Engineer: The target is a P-II family nitrogen regulator from Methanoregula, and the binder is a nanobody.

Target sequence: MKMIWAMIRPESVQPVITELDNAGICGMTRIKGTGFSRDLGVTPGNIQNPEIPKEILMIVVPDAEVAKAVMLIRTAAKSGPKNIAEGGMIDYGNIFVTYVEESFPIRTAGKTGGILKI

Starting nanobody: EVQLVESGGGLVQPGGSLRLSCAASGRKISDLDMAWFRQAPGQEREFVAGIIADDGTILYADSVRGRFTNSRDNSKNTLYLQMNSLRAEDTAVYYCAALVFDWDPGTGFNRISIYWGQGTLVTVSS

Backbone model:
Amino acid sequence: MKMIWAMIRPESVQPVITELDNAGICGMTRIKGTGFSRDLGVTPGNIQNPEIPKEILMIVVPDAEVAKAVMLIRTAAKSGPKNIAEGGMIDYGNIFVTYVEESFPIRTAGKTGGILKI
Amino acid sequence: EVQLVESGGGLVQPGGSLRLSCAASGRKISDLDMAWFRQAPGQEREFVAGIIADDGTILYADSVRGRFTNSRDNSKNTLYLQMNSLRAEDTAVYYCAALVFDWDPGTGFNRISIYWGQGTLVTVSS
């Protein structure tokens, strides 16, 4: 299994969730936060990289689904108006894929010694 | 608005090679996120390979990585899939797809539209 970490713009979150759900890729966790972006502007004194809203989707998928999930996220994350900043770059975000060594459900065993396996 | 036509399928022995072509019309493939999917009898359609228009990033399903090469020729408006070291489990109908994301903040439309070709059959058997 792999964990996909989609660090995307807040306005891209719903389009991405929709397309993953349509493809049968569910079971994602959404984390709101802030991050620094590459500098696309100039401020007094050349201080750059203000904190901007970002969101992270954490998605566990089978190895066979990783490439499809990555393509769907990349296509959908470009949603919204074309916000070409001065200098020609748009920070759509990043996708990281990590190995998931083990997964343990928090569920308590139900009956006599029964253990739920995944 | 996009039309896709696959060709190059056929019968091949295990270990053999085929090259699939997907000719596009209506739009430049340099502007399109494109993919290959395949469907074996009695199975769901599965992703094989993709190419991202913006930076040309190429994505492969694990089952084909190292054996298949996805590429495009923008001057011919054609996507290619070079399939090497073919195996019996590669037998399927192969589809070319163009992925177009439409965004309209006024209506909330936020769905990928997928334009499919008709498919080309690849049979791998001795």

How does it sit?

Analyst: Every structure and outcome here is computed, with no experiment behind it. Numbering runs sequentially along each chain, without an antibody scheme.

The nanobody covers a mostly helical surface. Its Ala35, Phe47, Ile52, Leu59 and Leu99 surround target Met71. Binder Asp33 and Asp54 form salt bridges with target Lys78, and Asp55 with target Arg74. In CDR3, Ile112 rests against target Glu19, Leu72 and Thr75, with a backbone hydrogen bond to Glu19.

Engineer: Each step edits the incumbent, the best nanobody so far. What does Ser113Arg in CDR3 do?

Analyst: It ranks far better and becomes the incumbent. Neither side chain holds a steady contact with the target. However, binder Arg111 gains a salt bridge to target Glu19 and contact with Thr18, while binder Trp103 leaves target Gly80. The benefit may come indirectly, from repositioning the loop.

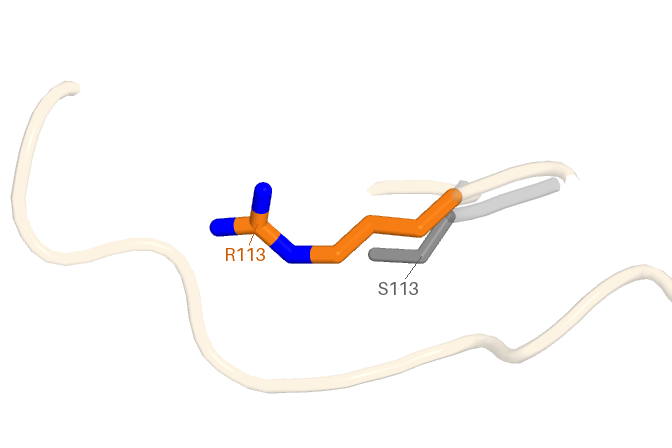
Ser113Arg, with the old side chain gray and the new one orange; target residues, blue in the close-ups, are too distant to appear here. Throughout, dashed lines are the polar contacts of just the one model drawn; a bond that most other predictions lack is treated as absent in the text.

Engineer: What about Asn110Tyr, also in CDR3?

Analyst: The predicted effect is strongly negative, so Asn110 stays. Asparagine grazes target Pro15, and tyrosine only grazes target Glu19. Binder Arg111 loses its packing against Glu19, suggesting that the ring disturbs its neighbor without finding a place of its own.

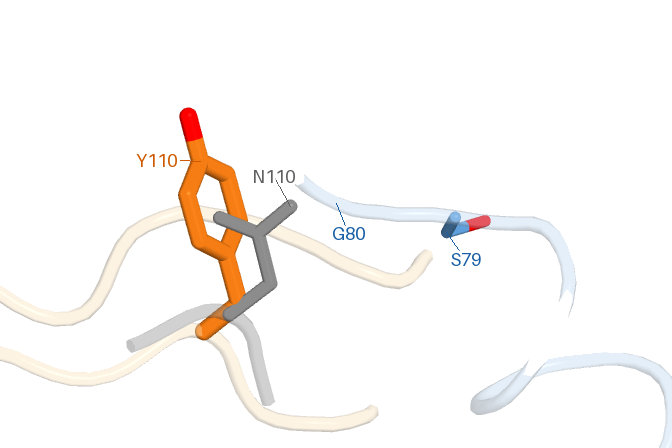
Asn110Tyr with target Ser79 and Gly80.

Engineer: And Asp55Ala in CDR2?

Analyst: That variant is far less likely to bind, by the model, and is dropped. Alanine cannot make aspartate's salt bridge to target Arg74, and no reliable placement emerges. That charge pair probably helps anchor the nanobody.

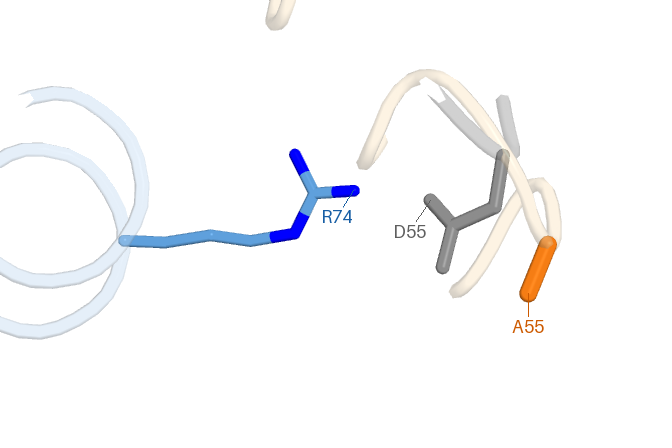
Asp55Ala with target Arg74.

Engineer: How does Asp102Val/Phe109His/Asn110Tyr fare in CDR3?

Analyst: It ranks better, and all three edits carry forward. Tyr110 now lies against the target's Ser79, Gly80 and Pro81 loop, whose small residues can suit a flat ring. His109 keeps only target Pro15 from phenylalanine's patch of Gln14, Pro15 and Thr18. Position 102 has no steady contact either way. Tyrosine's effect evidently depends on its companions, but this step cannot divide the credit.

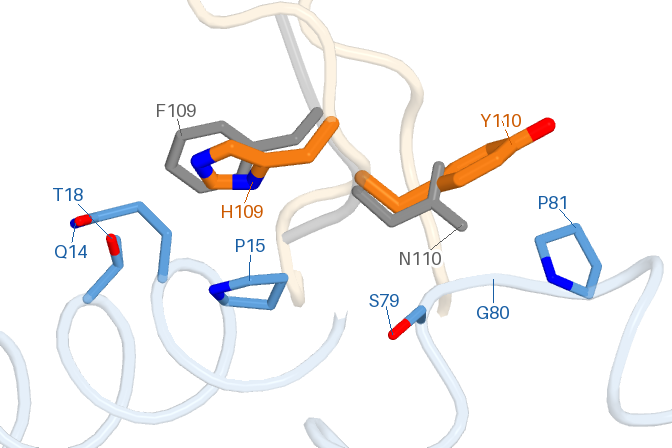
Asn110Tyr and Phe109His with target Gln14, Pro15, Thr18 and Ser79 to Pro81.

Engineer: Next is Leu59Gly/Tyr110Thr/Arg111Lys.

Analyst: It ranks far worse and is set aside. The model cannot place it with confidence. The edits remove leucine's cover over target Val70 and Met71, take the ring from the target loop, and alter the partner of target Glu19, though its charge remains. Any of these could be responsible.

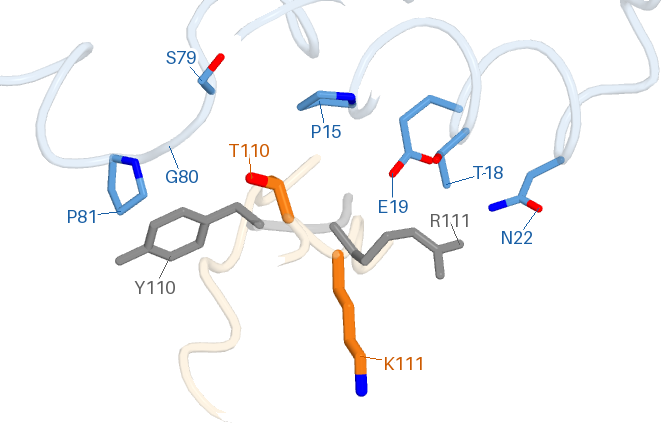
Tyr110Thr and Arg111Lys laid onto the earlier design's pose, near target Thr18, Glu19 and Ser79 to Pro81.

Engineer: What happens with Val100Leu in CDR3?

Analyst: The predicted effect is negative, and valine stays. Neither residue steadily touches the target, yet binder Asp33, Leu99 and Phe101 all lose packing against target Thr75. Phe101 moves toward target Ala76 and Ser79, so the larger side chain may shift the loop.

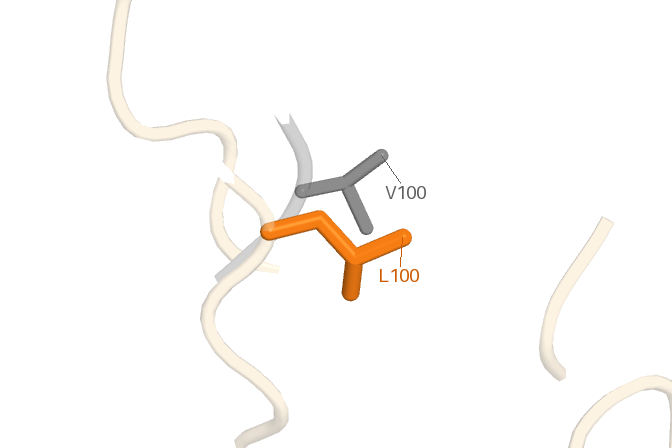
Val100Leu, with no target residue near enough to draw.

Engineer: And Asp54Asn/Asp55Glu/Ile112Ala?

Analyst: By the model, it is much less likely to bind, so the incumbent stands. No dependable pose appears. The edits neutralize a partner of target Lys78, lengthen the partner of Arg74, and trim the side chain covering target Glu19, Thr75 and Ala76. Their costs cannot be separated.

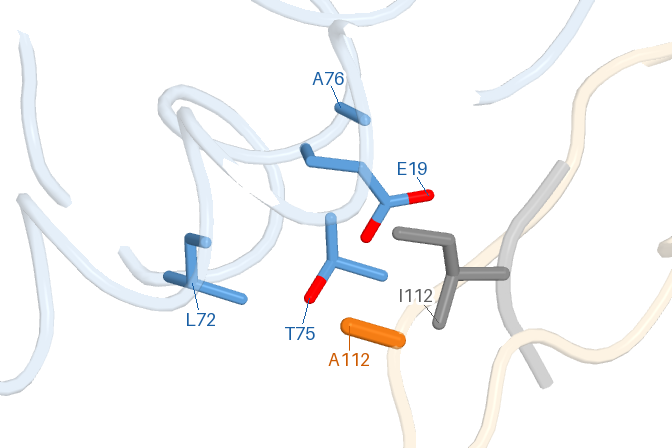
Ile112Ala with target Glu19, Leu72, Thr75 and Ala76.

Engineer: What does Tyr110Asn do on this incumbent?

Analyst: It ranks worse, so tyrosine is kept. Asparagine only brushes target Pro15, Glu19 and Ser79 instead of lying along the loop, and binder Phe101 loses target Thr75, Gly80 and Pro81. This isolates a contribution from Tyr110 alongside Val102 and His109.

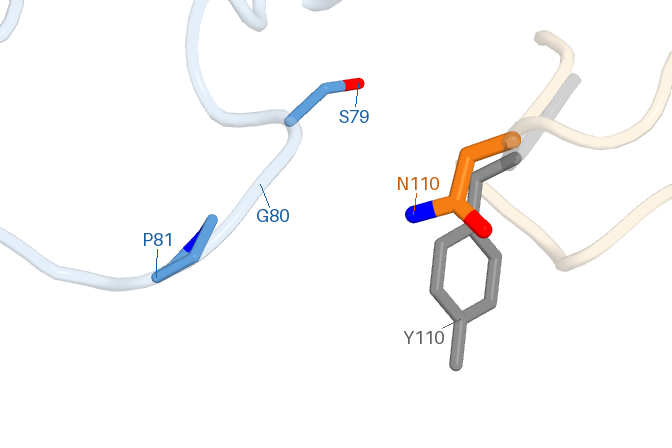
Tyr110Asn with target Ser79, Gly80 and Pro81.

Engineer: How about Asp31Asn/Ile51Val/Leu59Phe, across CDR1 and CDR2?

Analyst: The predicted effect is strongly negative, and none carries forward. The pose becomes uncertain. In the incumbent, Asp31 has no steady contact, Ile51 skims target Met71, and Leu59 fits against target Val70 and Met71. Crowding by phenylalanine is plausible, but that edit is not isolated.

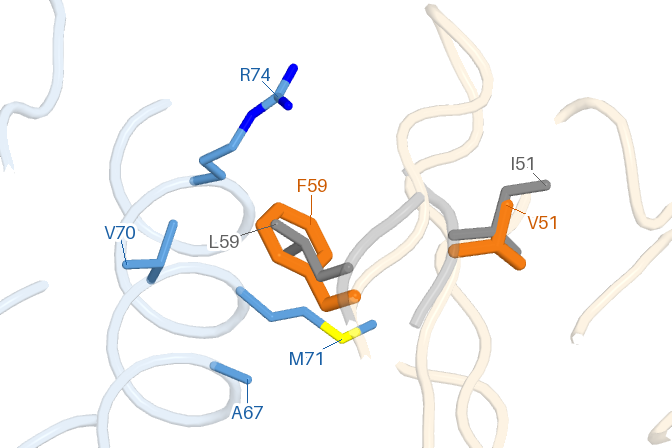
Leu59Phe and Ile51Val with target Ala67, Val70, Met71 and Arg74.

Engineer: And Ile112Asn?

Analyst: It ranks far worse and is discarded. Isoleucine sits against target Glu19, Thr75 and Ala76, while the asparagine variant has no trustworthy pose. A polar amide probably suits this largely nonpolar contact poorly.

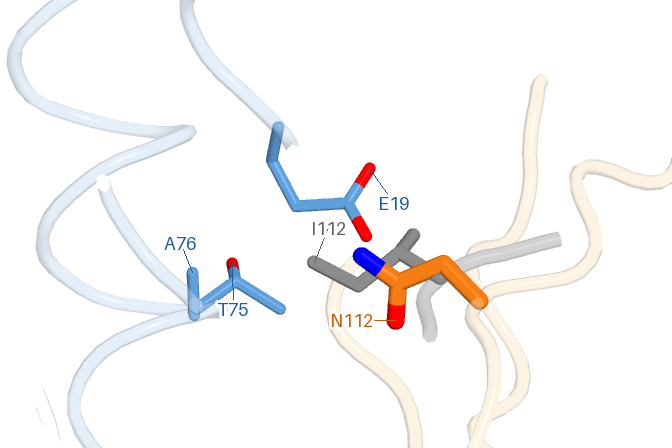
Ile112Asn laid onto the earlier design's pose, with target Glu19, Thr75 and Ala76.

Engineer: What about Ile52Asp in CDR2?

Analyst: The design is more likely to bind, by the model, and becomes the incumbent. Isoleucine rests against target Met71 and Arg74, whereas aspartate forms salt bridges with both Arg74 and Lys78. Matching those positive charges appears to outweigh the lost hydrophobic contact. Binder Asp62 also no longer sits near the like-charged target Asp63.

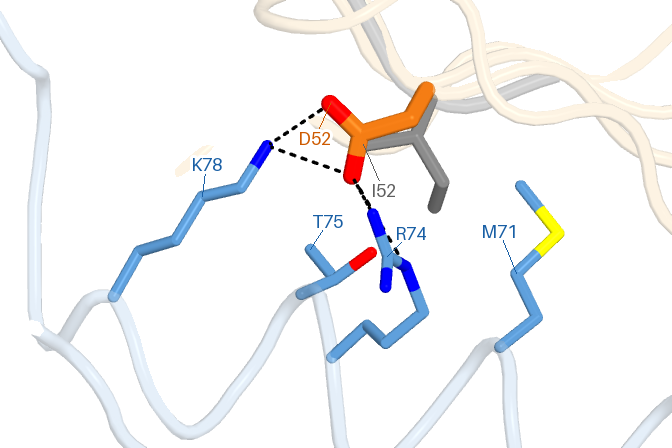
Ile52Asp with target Met71, Arg74, Thr75 and Lys78.

Engineer: How does Leu99Ile in CDR3 compare?

Analyst: It ranks much worse, so leucine remains. The side chain's contact moves from target Thr75 to Met71. Binder Asp33 loses its salt bridge to target Lys78, and both it and Phe101 lose packing against Thr75. Branching closer to the backbone may unsettle these neighbors.

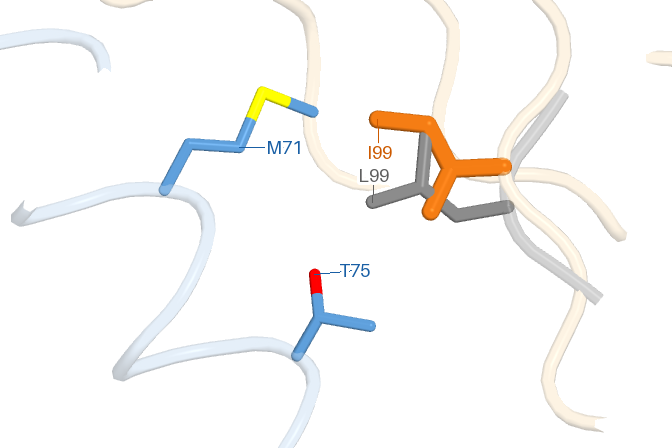
Leu99Ile with target Met71 and Thr75.

Engineer: And Phe101Leu, along the same loop?

Analyst: The predicted effect is about neutral, and the incumbent keeps Phe101. Leucine retains target Thr75 and trades Gly80 and Pro81 for Lys78, while binder Tyr110 loses Pro81. Hydrophobic bulk seems sufficient here, even without a ring.

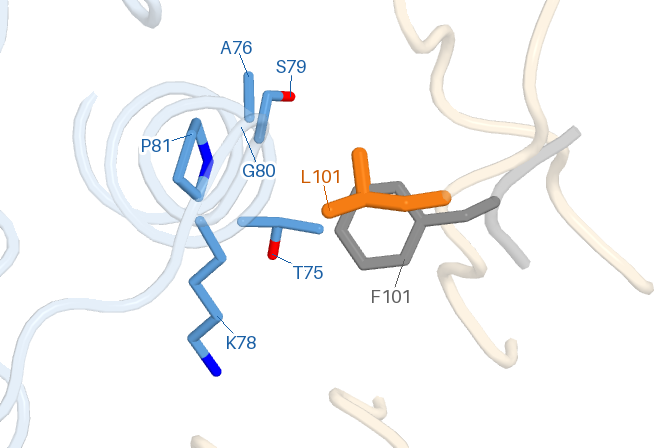
Phe101Leu with target Thr75, Ala76 and Lys78 to Pro81.

Engineer: What comes of Asp52Ile/His109Tyr/Tyr110Asn?

Analyst: It is far less likely to bind, by the model, and is not kept. Ile52 gives up the salt bridges to target Arg74 and Lys78, and Tyr109 loses target Thr18. Asn110 makes a backbone hydrogen bond to target Ser79 but loses the ring's packing. The two reversions agree with earlier steps, leaving Tyr109's own effect unclear.

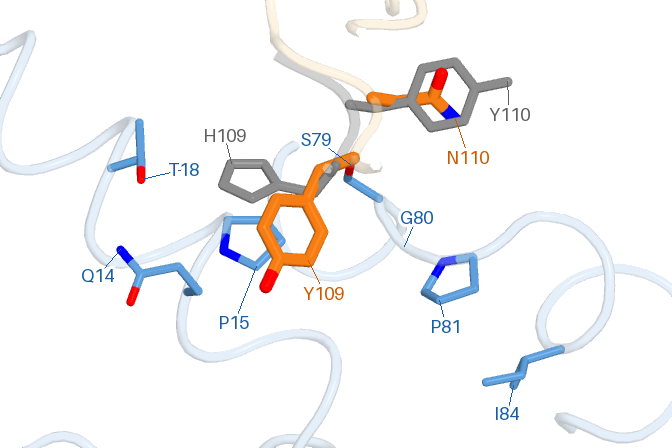
His109Tyr and Tyr110Asn with target Gln14, Pro15, Thr18 and Ser79 to Pro81.

Engineer: What about Ile51Leu in CDR2?

Analyst: The ranking is essentially unchanged, and isoleucine stays. Both side chains only skim target Met71, which fits a minor role at the interface.

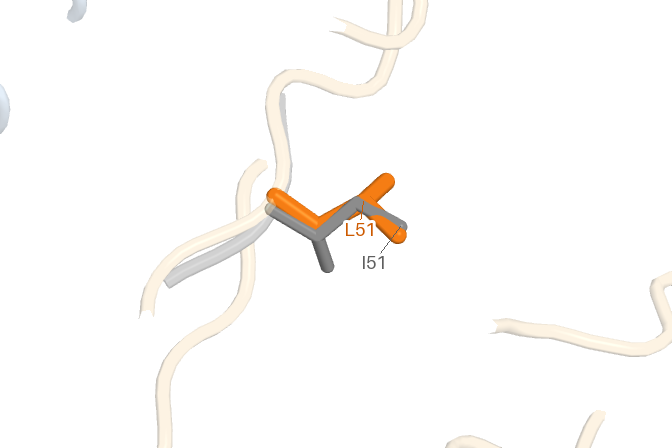
Ile51Leu, with no target residue close enough to show.

Engineer: How does Ile112Asn fare with Asp52 in place?

Analyst: Again the predicted effect is strongly negative, and it is dropped. The model finds no convincing placement, so the added salt bridges apparently cannot replace isoleucine's fit against target Glu19, Thr75 and Ala76.

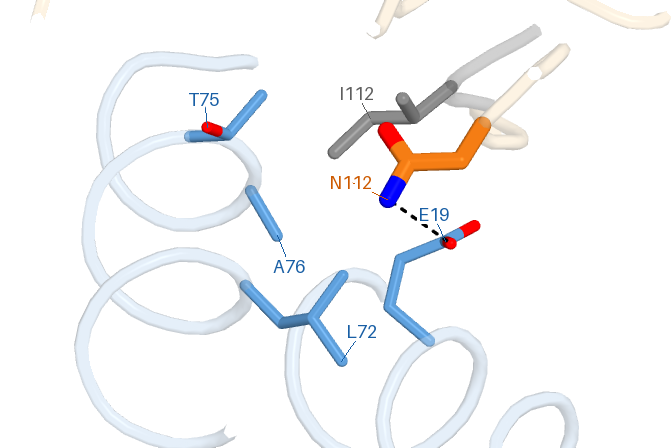
Ile112Asn with target Glu19, Leu72, Thr75 and Ala76.

Engineer: And Ile51Phe/Thr57Trp/Ile112Met?

Analyst: It ranks worse, leaving the incumbent in place. Phe51 still only skims target Met71. Trp57 touches target Arg74 but lacks threonine's hydrogen bond. Met112 keeps its hold on target Glu19, while exchanging Thr75 and Ala76 for Leu72. Binder Asp33 also loses its bonds to target Thr75 and Lys78. No single edit can be blamed.

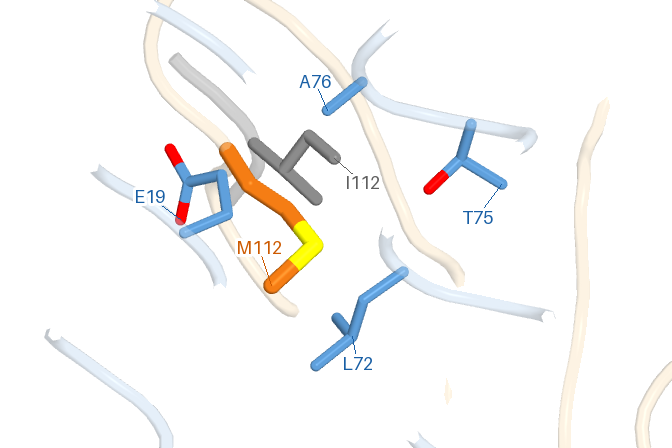
Ile112Met with target Glu19, Leu72, Thr75 and Ala76.

Engineer: What does Tyr110Phe do?

Analyst: By the model, it is much less likely to bind, so tyrosine stays. Phenylalanine only brushes target Pro15, Glu19 and Ser79, and binder Phe101 loses target Gly80 and Pro81. The hydroxyl may help orient the ring, although no hydrogen bond from it to the target explains this.

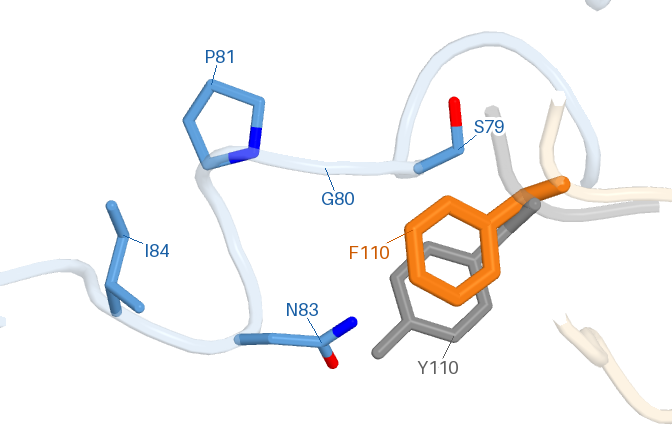
Tyr110Phe with target Ser79, Gly80, Pro81, Asn83 and Ile84.

Engineer: Which design is best overall?

Analyst: The one carrying Ile52Asp/Asp102Val/Phe109His/Asn110Tyr/Ser113Arg. It ranks far better than the start, with a confidently predicted interface.

Its sequence: EVQLVESGGGLVQPGGSLRLSCAASGRKISDLDMAWFRQAPGQEREFVAGIDADDGTILYADSVRGRFTNSRDNSKNTLYLQMNSLRAEDTAVYYCAALVFVWDPGTGHYRIRIYWGQGTLVTVSS

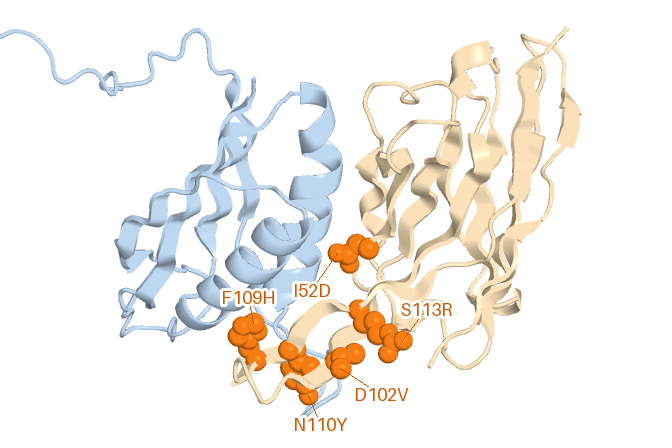
The final complex, with the target pale blue, the binder pale orange and the changed side chains as orange spheres.

Engineer: So what does this target want from a binder?

Analyst: The predictions favor acidic side chains facing target Arg74 and Lys78. Binder Asp33, Asp52, Asp54 and Asp55 supply them, with Asp54 also reaching target Lys82 and Thr57 hydrogen bonding to Arg74. Beside that cluster, they favor nonpolar cover for target Met71 from binder Ala35, Phe47 and Leu59.

In CDR3, they favor Leu99 and Ile112 against target Thr75, with phenylalanine or leucine at 101. Binder Arg111 pairs with target Glu19, apparently helped by Arg113. Tyr110 suits the target's Ser79 to Pro81 loop, provided it comes with the edits at 102 and 109.

The predictions argue against removing the charge at 52 or 55, putting asparagine at 112, or replacing Tyr110 in this setting. Even Leu99Ile, Val100Leu and Tyr110Phe rank worse, so avoid assuming that a similar side chain will preserve the fit of this loop.